# Antibody Fv variants against the PTS system lactose-specific EIIA component

Target, the PTS system lactose-specific EIIA component: MDKEAVQMMSFQLVAHVGEATAHFTEAIKFAREGDFEAVDREIKAGDAEIIEAHNSQTDLLRCEVTGEEIEFSLLLVHAQDHLMTTIVFERVAKELIEVYRELREVRDAK

Starting Fv, with heavy chain (HC) and light chain (LC) each numbered sequentially: VH: QVQLVQSGAEVKKPGSSVKVSCKASGGNFNAYIIHWVRQAPGQGLEWIGRIIPLLNLRNYNQKFKGRATITADKSTSTAYMELSSLRSEDTAVYYCARESLIFNRGIDYWGQGTLVTVSS VL: QIQLTQSPSSLSASVGDRVTITCSASSSVSIVYWYQQKPGKAPKAWIYKSFKLQSGVPSRFSGSGSGTDYTLTISSLQPEDFATYYCQQKDNDIYTFGGGTKVEIK

Predicted complex (target, then binder):
Amino acid sequence: MDKEAVQMMSFQLVAHVGEATAHFTEAIKFAREGDFEAVDREIKAGDAEIIEAHNSQTDLLRCEVTGEEIEFSLLLVHAQDHLMTTIVFERVAKELIEVYRELREVRDAK
Amino acid sequence: QVQLVQSGAEVKKPGSSVKVSCKASGGNFNAYIIHWVRQAPGQGLEWIGRIIPLLNLRNYNQKFKGRATITADKSTSTAYMELSSLRSEDTAVYYCARESLIFNRGIDYWGQGTLVTVSS
Amino acid sequence: QIQLTQSPSSLSASVGDRVTITCSASSSVSIVYWYQQKPGKAPKAWIYKSFKLQSGVPSRFSGSGSGTDYTLTISSLQPEDFATYYCQQKDNDIYTFGGGTKVEIK
Repeated sequence: MDKEAVQMMSFQLVAHVGEATAHFTEAIKFAREGDFEAVDREIKAGDAEIIEAHNSQTDLLRCEVTGEEIEFSLLLVHAQDHLMTTIVFERVAKELIEVYRELREVRDAK
Repeated sequence: QVQLVQSGAEVKKPGSSVKVSCKASGGNFNAYIIHWVRQAPGQGLEWIGRIIPLLNLRNYNQKFKGRATITADKSTSTAYMELSSLRSEDTAVYYCARESLIFNRGIDYWGQGTLVTVSS
Repeated sequence: QIQLTQSPSSLSASVGDRVTITCSASSSVSIVYWYQQKPGKAPKAWIYKSFKLQSGVPSRFSGSGSGTDYTLTISSLQPEDFATYYCQQKDNDIYTFGGGTKVEIK
């Protein structure tokens, strides 16, 4: 895999990760506002972006396992770091959204 | 500016093969997935498969596995789809289409289509 | 492989009517995409990520749904909306289309 291919894969990873982060951030905002239909839409869109990012990572791993050389790149390392941190953010966002949901149910039960 | 230009219509006999070309312009070929989708007369869209030219990675609808071969030539920005062991039910318009690797926007541009007629 | 079932398969409606097209998946999917196809033409991308309009798509179009059930809605049908609409999903790098819904204007 040449330098151009590694750079393009890195840009792909960063772009999908960025979109996922934006979707999860919007989902948290909608949860705070009590619009849980919008939460569900944003979470699902963010999950779709994470799937695309993960597929890019899996494609690279598949190439490496079949003996194809992958040129080292700091951009690729940076992109992988963003993917890992966004996966953690996804989980935290989903938990935080559930806290907002339960808090609203408690308020409404009064 | 984005264009996908396909090769011309073909008439084939049962049992033969057809190879359709799709030349892409107006963008970075390495940033896209190339899809092949067919539509029989009066019928809906049927996905055949895709290639990621940058990685030479291919995925096929199981229905066409063993008969369809999708390839790409990055130097000419051209994708190809070959379908073997043709039958009359393979008569259809065959589209190439692209999807961004970078932006999750679905299949955003389609070629003009190539009519393949299989008749005895 | 996930199958998409569209309903109705065809419909006729008057200009100004509200039109709703349904796409049901055989198992849960995260998002769907919608395409518009006019007779004799290639499909056009119409809605992505279930609810986002492609560039140039009129605001009378909307998408909604989640899980297994998705809809495309035209709030006030116009003559240029005469077309067949397809939903599409992807799962494990395998793509499937719905059977299409043909919208005819009376």

All structures and binding outcomes here were computed, and none was measured.

## 1. LC K49Y

LC K49, in CDR-L2, formed salt bridges with target E19 and E49 and a hydrogen bond to target H23. With tyrosine there, predicted binding went down sharply. The variant could not be placed reliably on the target, probably because a neutral ring cannot replace a positive charge between two carboxylates. The starting design remained the parent.

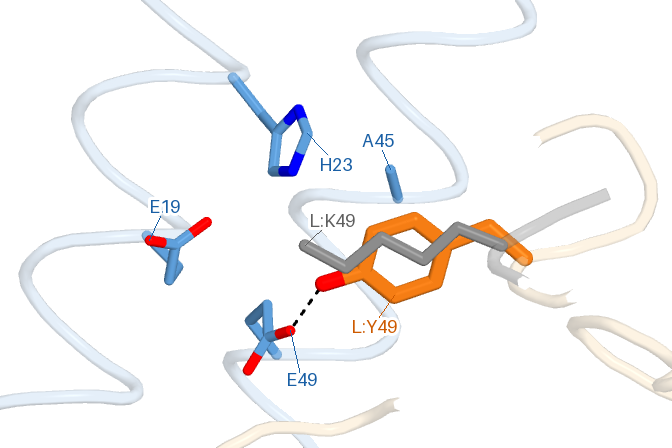
LC K49Y, with the old side chain in gray, the new one in orange, and target E19, H23, A45 and E49 in blue. Each close-up shows one of several predicted models, with close polar atoms joined by dashes; the description keeps to bonds found in a majority of the models.

## 2. HC L54V

HC L54, in CDR-H2, rested against target A5 and M8. Modelling L54V suggested essentially unchanged binding. Valine kept the A5 contact but no longer reached M8, so leucine's extra length seemed to matter little. The parent stayed as it was.

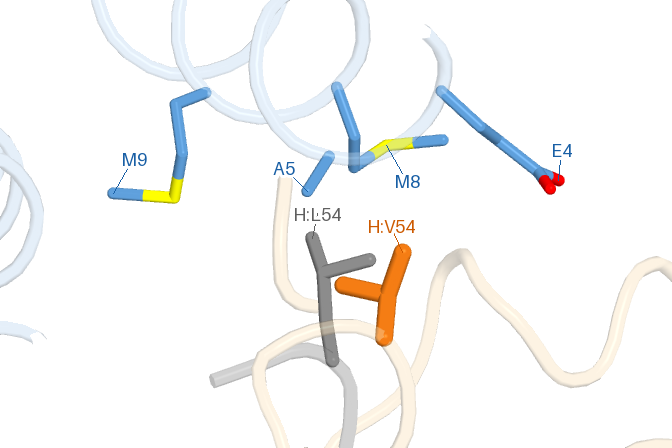
HC L54V beside target E4, A5, M8 and M9.

## 3. HC L101I and LC K90H

HC L101, in CDR-H3, lay against target Q12 and made backbone hydrogen bonds to Q12 and H16. LC K90, in CDR-L3, formed a salt bridge with target E52. The double variant was predicted to be a far worse binder than the parent and was dropped. No dependable pose emerged. Branching near the backbone may have disturbed the HC loop, and the shorter, mostly neutral histidine would pair poorly with E52, but these effects were not separated.

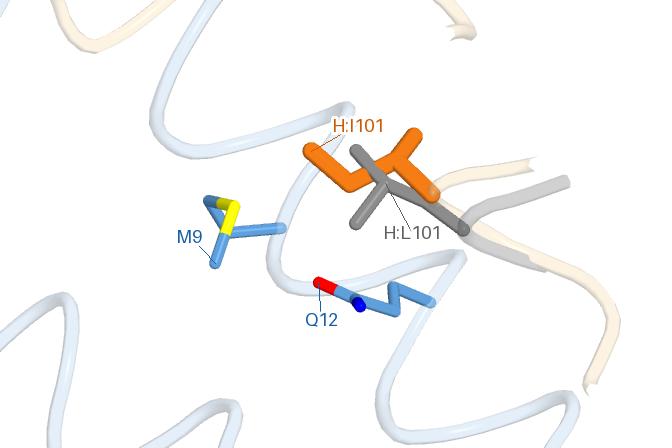
HC L101I beside target M9 and Q12.

## 4. HC L55R and LC D93R

HC L55, in CDR-H2, contacted target M1 and M9, while LC D93, in CDR-L3, only grazed target N55. With both arginines included, the binder was expected to outbind the parent, and both were carried forward.

HC R55 kept the M9 contact, hydrogen-bonded to target Q12 and formed a salt bridge with target D59. LC R93 lay along N55 and also paired with D59. Elsewhere, HC N30 lost its hydrogen bond to target E4. Better charge matching around D59 was the likely benefit, though neither mutation could be credited alone.

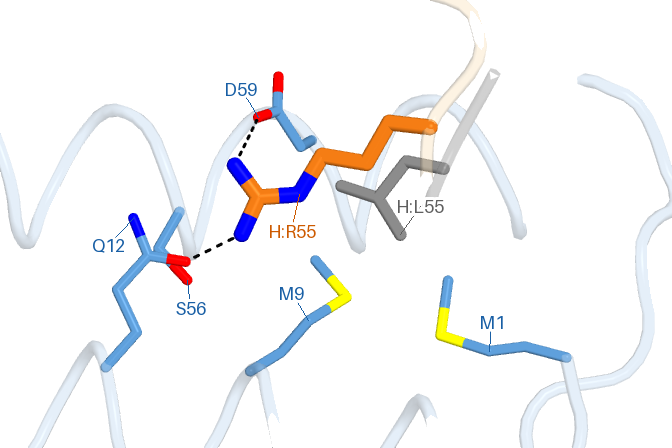
HC L55R among target M1, M9, Q12, S56 and D59.

## 5. HC L54V and LC S30A

HC L54 still contacted target A5 and M8, and LC S30, in CDR-L1, brushed target K44 and A48. In the predictions, the pair of mutations appeared to boost binding, and this variant became the parent.

HC V54 held both contacts, LC A30 lightly touched target K44 and I51, and HC N30 regained its hydrogen bond to target E4. Since L54V alone had been neutral, the less polar side chain at LC 30 was the likelier cause, although that earlier test used a different parent.

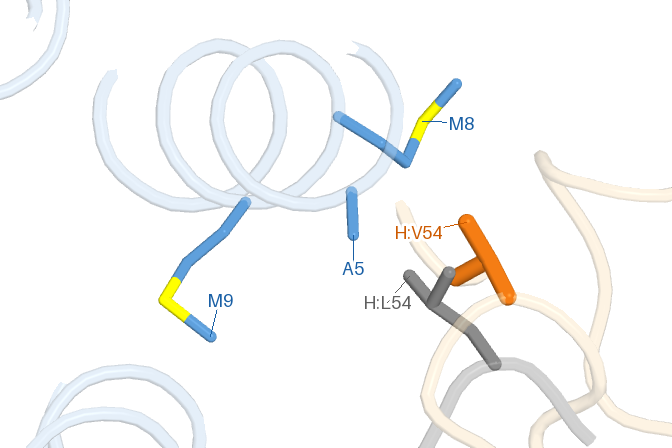
HC L54V beside target A5, M8 and M9.

## 6. HC L101T and LC K49N

HC L101 made backbone hydrogen bonds to target Q12 and H16, and LC K49 engaged target E19, H23 and E49. Predicted affinity for the double variant was far lower than the parent's, and neither mutation was kept. The complex had no reliable arrangement. Losing the lysine's charge could have been enough, as variant 1 suggested, but the branched threonine may also have contributed.

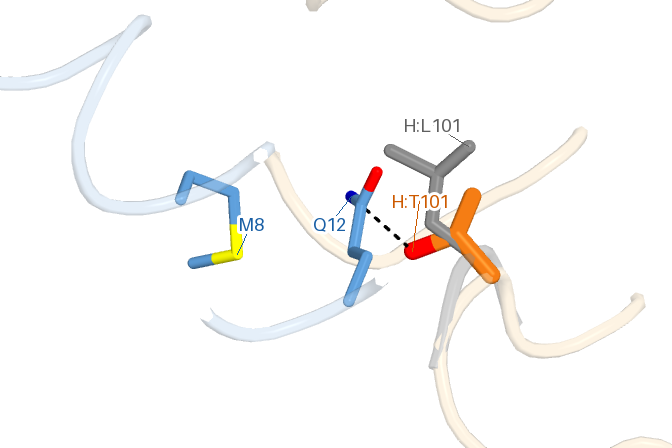
HC L101T beside target M8 and Q12.

## 7. LC I31V

LC I31, in CDR-L1, sat against target A48. With valine, computed binding went up, and the mutation was carried forward. LC V31 kept the A48 contact, HC N30 settled against target E4, and LC K49 shifted its packing from target E49 to A45. Removing a methyl group may have let the loop sit more comfortably on the helix.

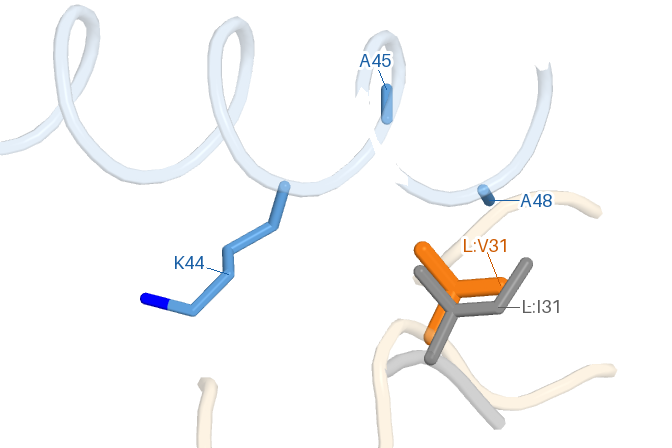
LC I31V facing target K44, A45 and A48.

## 8. LC R93G

LC R93 lay along target N55, hydrogen-bonded to its backbone and formed a salt bridge with target D59. Modelling R93G suggested poorer binding, so the arginine stayed. Glycine made no lasting contact. HC L101 also lost its backbone hydrogen bond to target Q12, and LC K49 its contact with target A45. The arginine probably both supplied charge and steadied the wider interface.

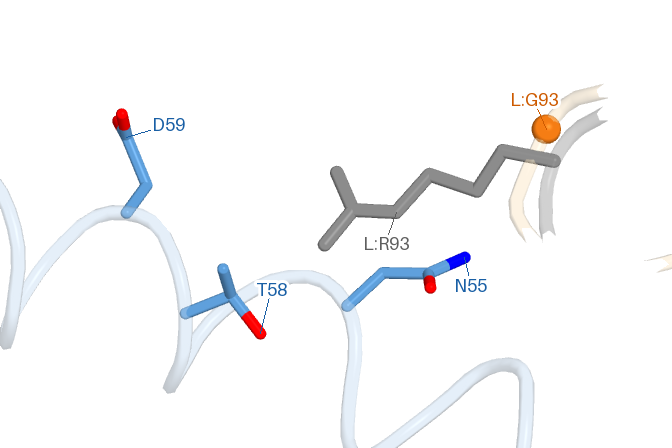
LC R93G near target N55, T58 and D59.

## 9. LC A30V

In this parent, LC A30 rested on target A48. The A30V variant was predicted to be a better binder and became the new parent. Valine covered target D47, A48 and I51. The added nonpolar surface apparently outweighed two losses: HC N30's packing against target E4 and LC R93's hydrogen bond to the target N55 backbone.

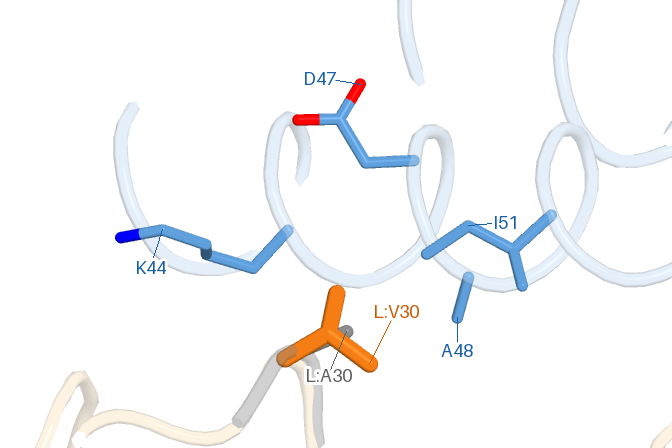
LC A30V facing target K44, D47, A48 and I51.

## 10. HC A31L

HC A31, in CDR-H1, contacted target M8. With leucine in its place, the binder was expected to underperform the parent, and alanine was retained. Leucine still touched M8, and HC V54 gained contact with it, but HC I102 lost M8 and HC L57 lost target D59. The extra bulk seemed to displace useful packing.

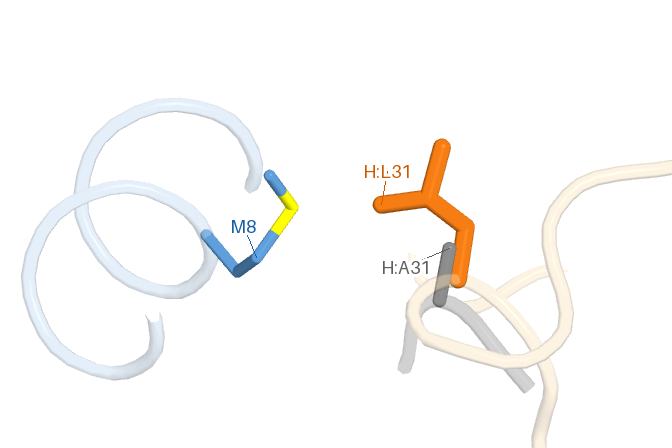
HC A31L beside target M8.

## 11. LC F51Q

LC F51, in CDR-L2, lay against target R41 and A45. F51Q appeared to compromise predicted binding severely and was discarded. No trustworthy pose was obtained. A flexible, polar glutamine was probably a poor substitute for a flat ring that could cover both the arginine side chain and the small alanine.

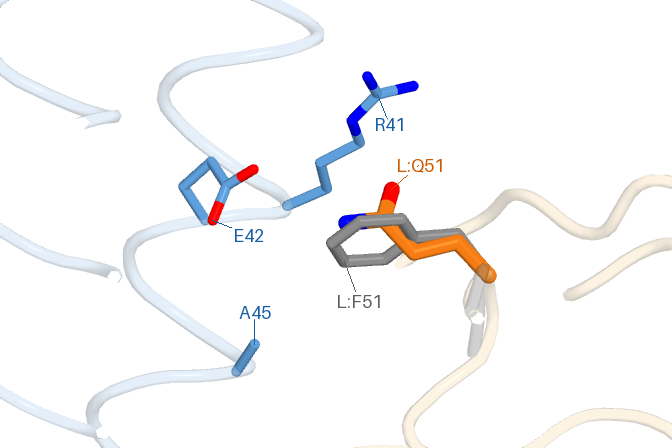
LC F51Q, with the variant laid onto the parent's pose, near target R41, E42 and A45.

## 12. HC L101H and LC V31I

HC L101 contacted target Q12 and made backbone hydrogen bonds to Q12 and H16, while LC V31 touched target K44 and A48. The double variant's computed affinity was far below the parent's, so it was dropped.

HC H101 still hydrogen-bonded to both partners, though through its backbone only to H16, and LC I31 kept valine's contacts. Some contacts formed elsewhere, including a backbone hydrogen bond from HC I102 to H16. However, HC R55 lost its bond to Q12 and its packing against target D59, and LC F51 lost target A45. Histidine may have competed with R55 for Q12, while V31I undid an earlier gain. Their shares of the loss remained unknown.

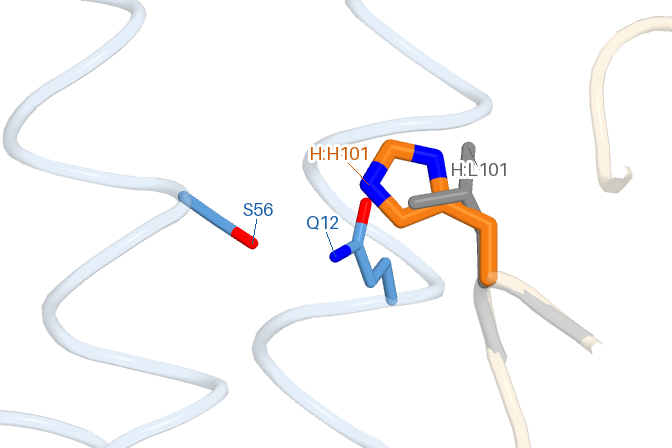
HC L101H beside target Q12 and S56.

## 13. LC K52T

LC K52, in CDR-L2, made only glancing contact with target H23. With threonine, predicted binding fell steeply, and the lysine was retained. T52 had no persistent target contact, and the Fv adopted a different pose. The lysine may have supported the loop or complemented the target's acidic surface, but its direct contacts did not explain so large an effect.

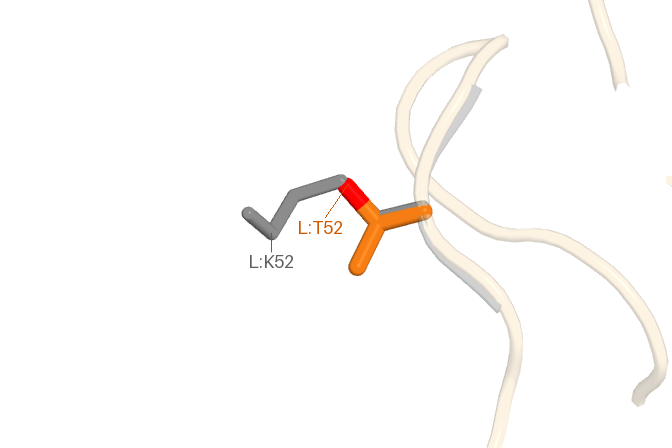
LC K52T, with the parent laid onto the variant's pose and no target residue close enough to draw.

## 14. HC N30D

HC N30, in CDR-H1, only skimmed target E4 and M8 in this parent. Modelling N30D suggested about the same binding, and the mutation was not adopted. Aspartate just brushed M8, so this position was probably too loosely engaged for the added charge to matter.

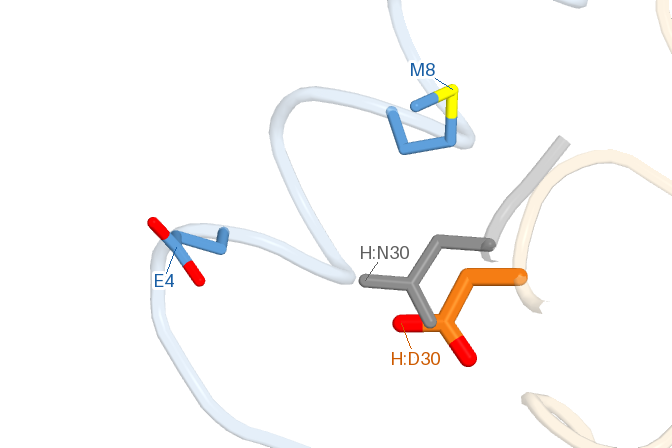
HC N30D near target E4 and M8.

## 15. LC V31M

LC V31 sat against target K44 and A48. The V31M variant was modelled as a much worse binder than the parent and was set aside. Methionine retained only A48. LC V30 lost target D47, LC K49 lost its salt bridge with target E19, and framework residue LC S66 traded a hydrogen bond to target D40 for contact with K44. Together with variant 7, this suggested a tight space that suited valine better than longer side chains.

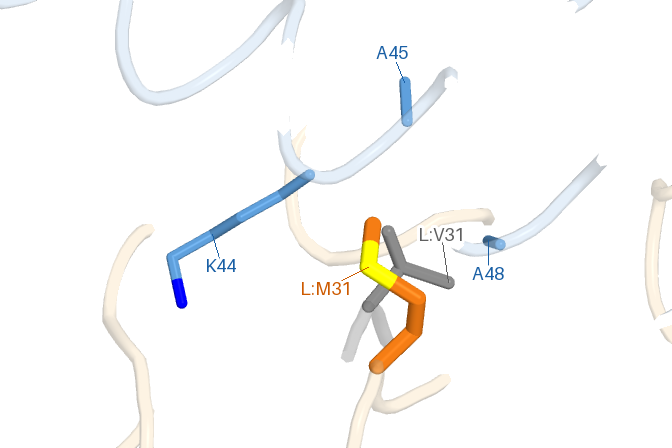
LC V31M facing target K44, A45 and A48.

## 16. HC N104S

HC N104, in CDR-H3, leaned against target E49. With serine there, the binder was expected to fall far short of the parent, so asparagine stayed. The variant had no well-defined placement. Serine may have been too short to fill the site or hold the loop's shape, though the contacts alone did not account for the size of the drop.

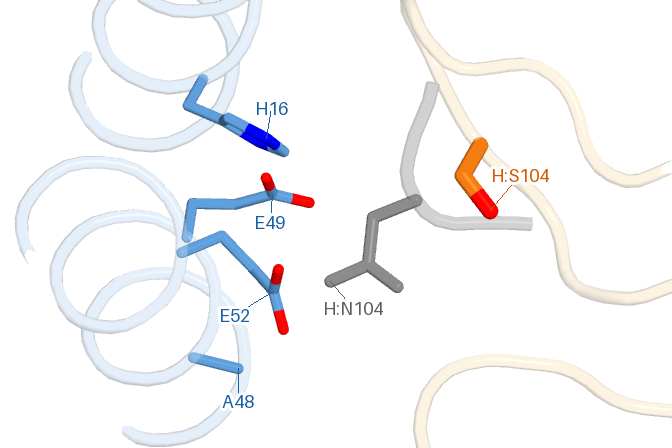
HC N104S among target H16, A48, E49 and E52.

## The resulting design and what the target favored

Variant 9 was the best overall and was predicted to bind far better than the starting Fv. Relative to the start, it carried HC L54V and L55R, and LC S30V, I31V and D93R.

Final sequence: VH: QVQLVQSGAEVKKPGSSVKVSCKASGGNFNAYIIHWVRQAPGQGLEWIGRIIPVRNLRNYNQKFKGRATITADKSTSTAYMELSSLRSEDTAVYYCARESLIFNRGIDYWGQGTLVTVSS VL: QIQLTQSPSSLSASVGDRVTITCSASSSVVVVYWYQQKPGKAPKAWIYKSFKLQSGVPSRFSGSGSGTDYTLTISSLQPEDFATYYCQQKDNRIYTFGGGTKVEIK

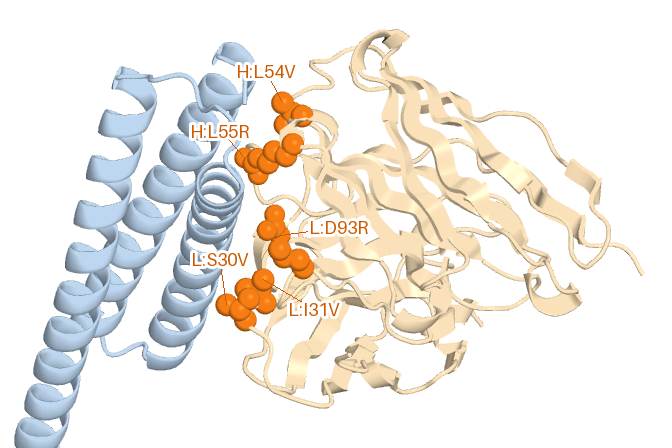
The whole final complex, with the target in pale blue, the binder in pale orange and the side chains that differ from the start as orange spheres.

The predictions favored positive side chains facing the acidic residues on the target's helices: LC K49 at E19 and E49, LC K90 at E52, and HC R55 with LC R93 at D59. The evidence was clearest for LC K49 and R93, which were each changed alone.

They also favored closely sized nonpolar residues: valines at LC 30 and 31 around target A48, an aromatic ring at LC 51 over target R41 and A45, and a small alanine at HC 31 beside target M8. In CDR-H3, they supported keeping HC N104 against target E49 and HC L101 bonded through its backbone to target Q12 and H16, although L101 was never changed alone.

The changes to avoid, by these predictions, were removing the charge at LC 49 or 93, adding bulk at either chain's position 31, making LC 51 polar and shortening HC 104. LC K52 was also worth keeping despite its slight contact, whereas HC 30 and 54 tolerated the conservative changes tried.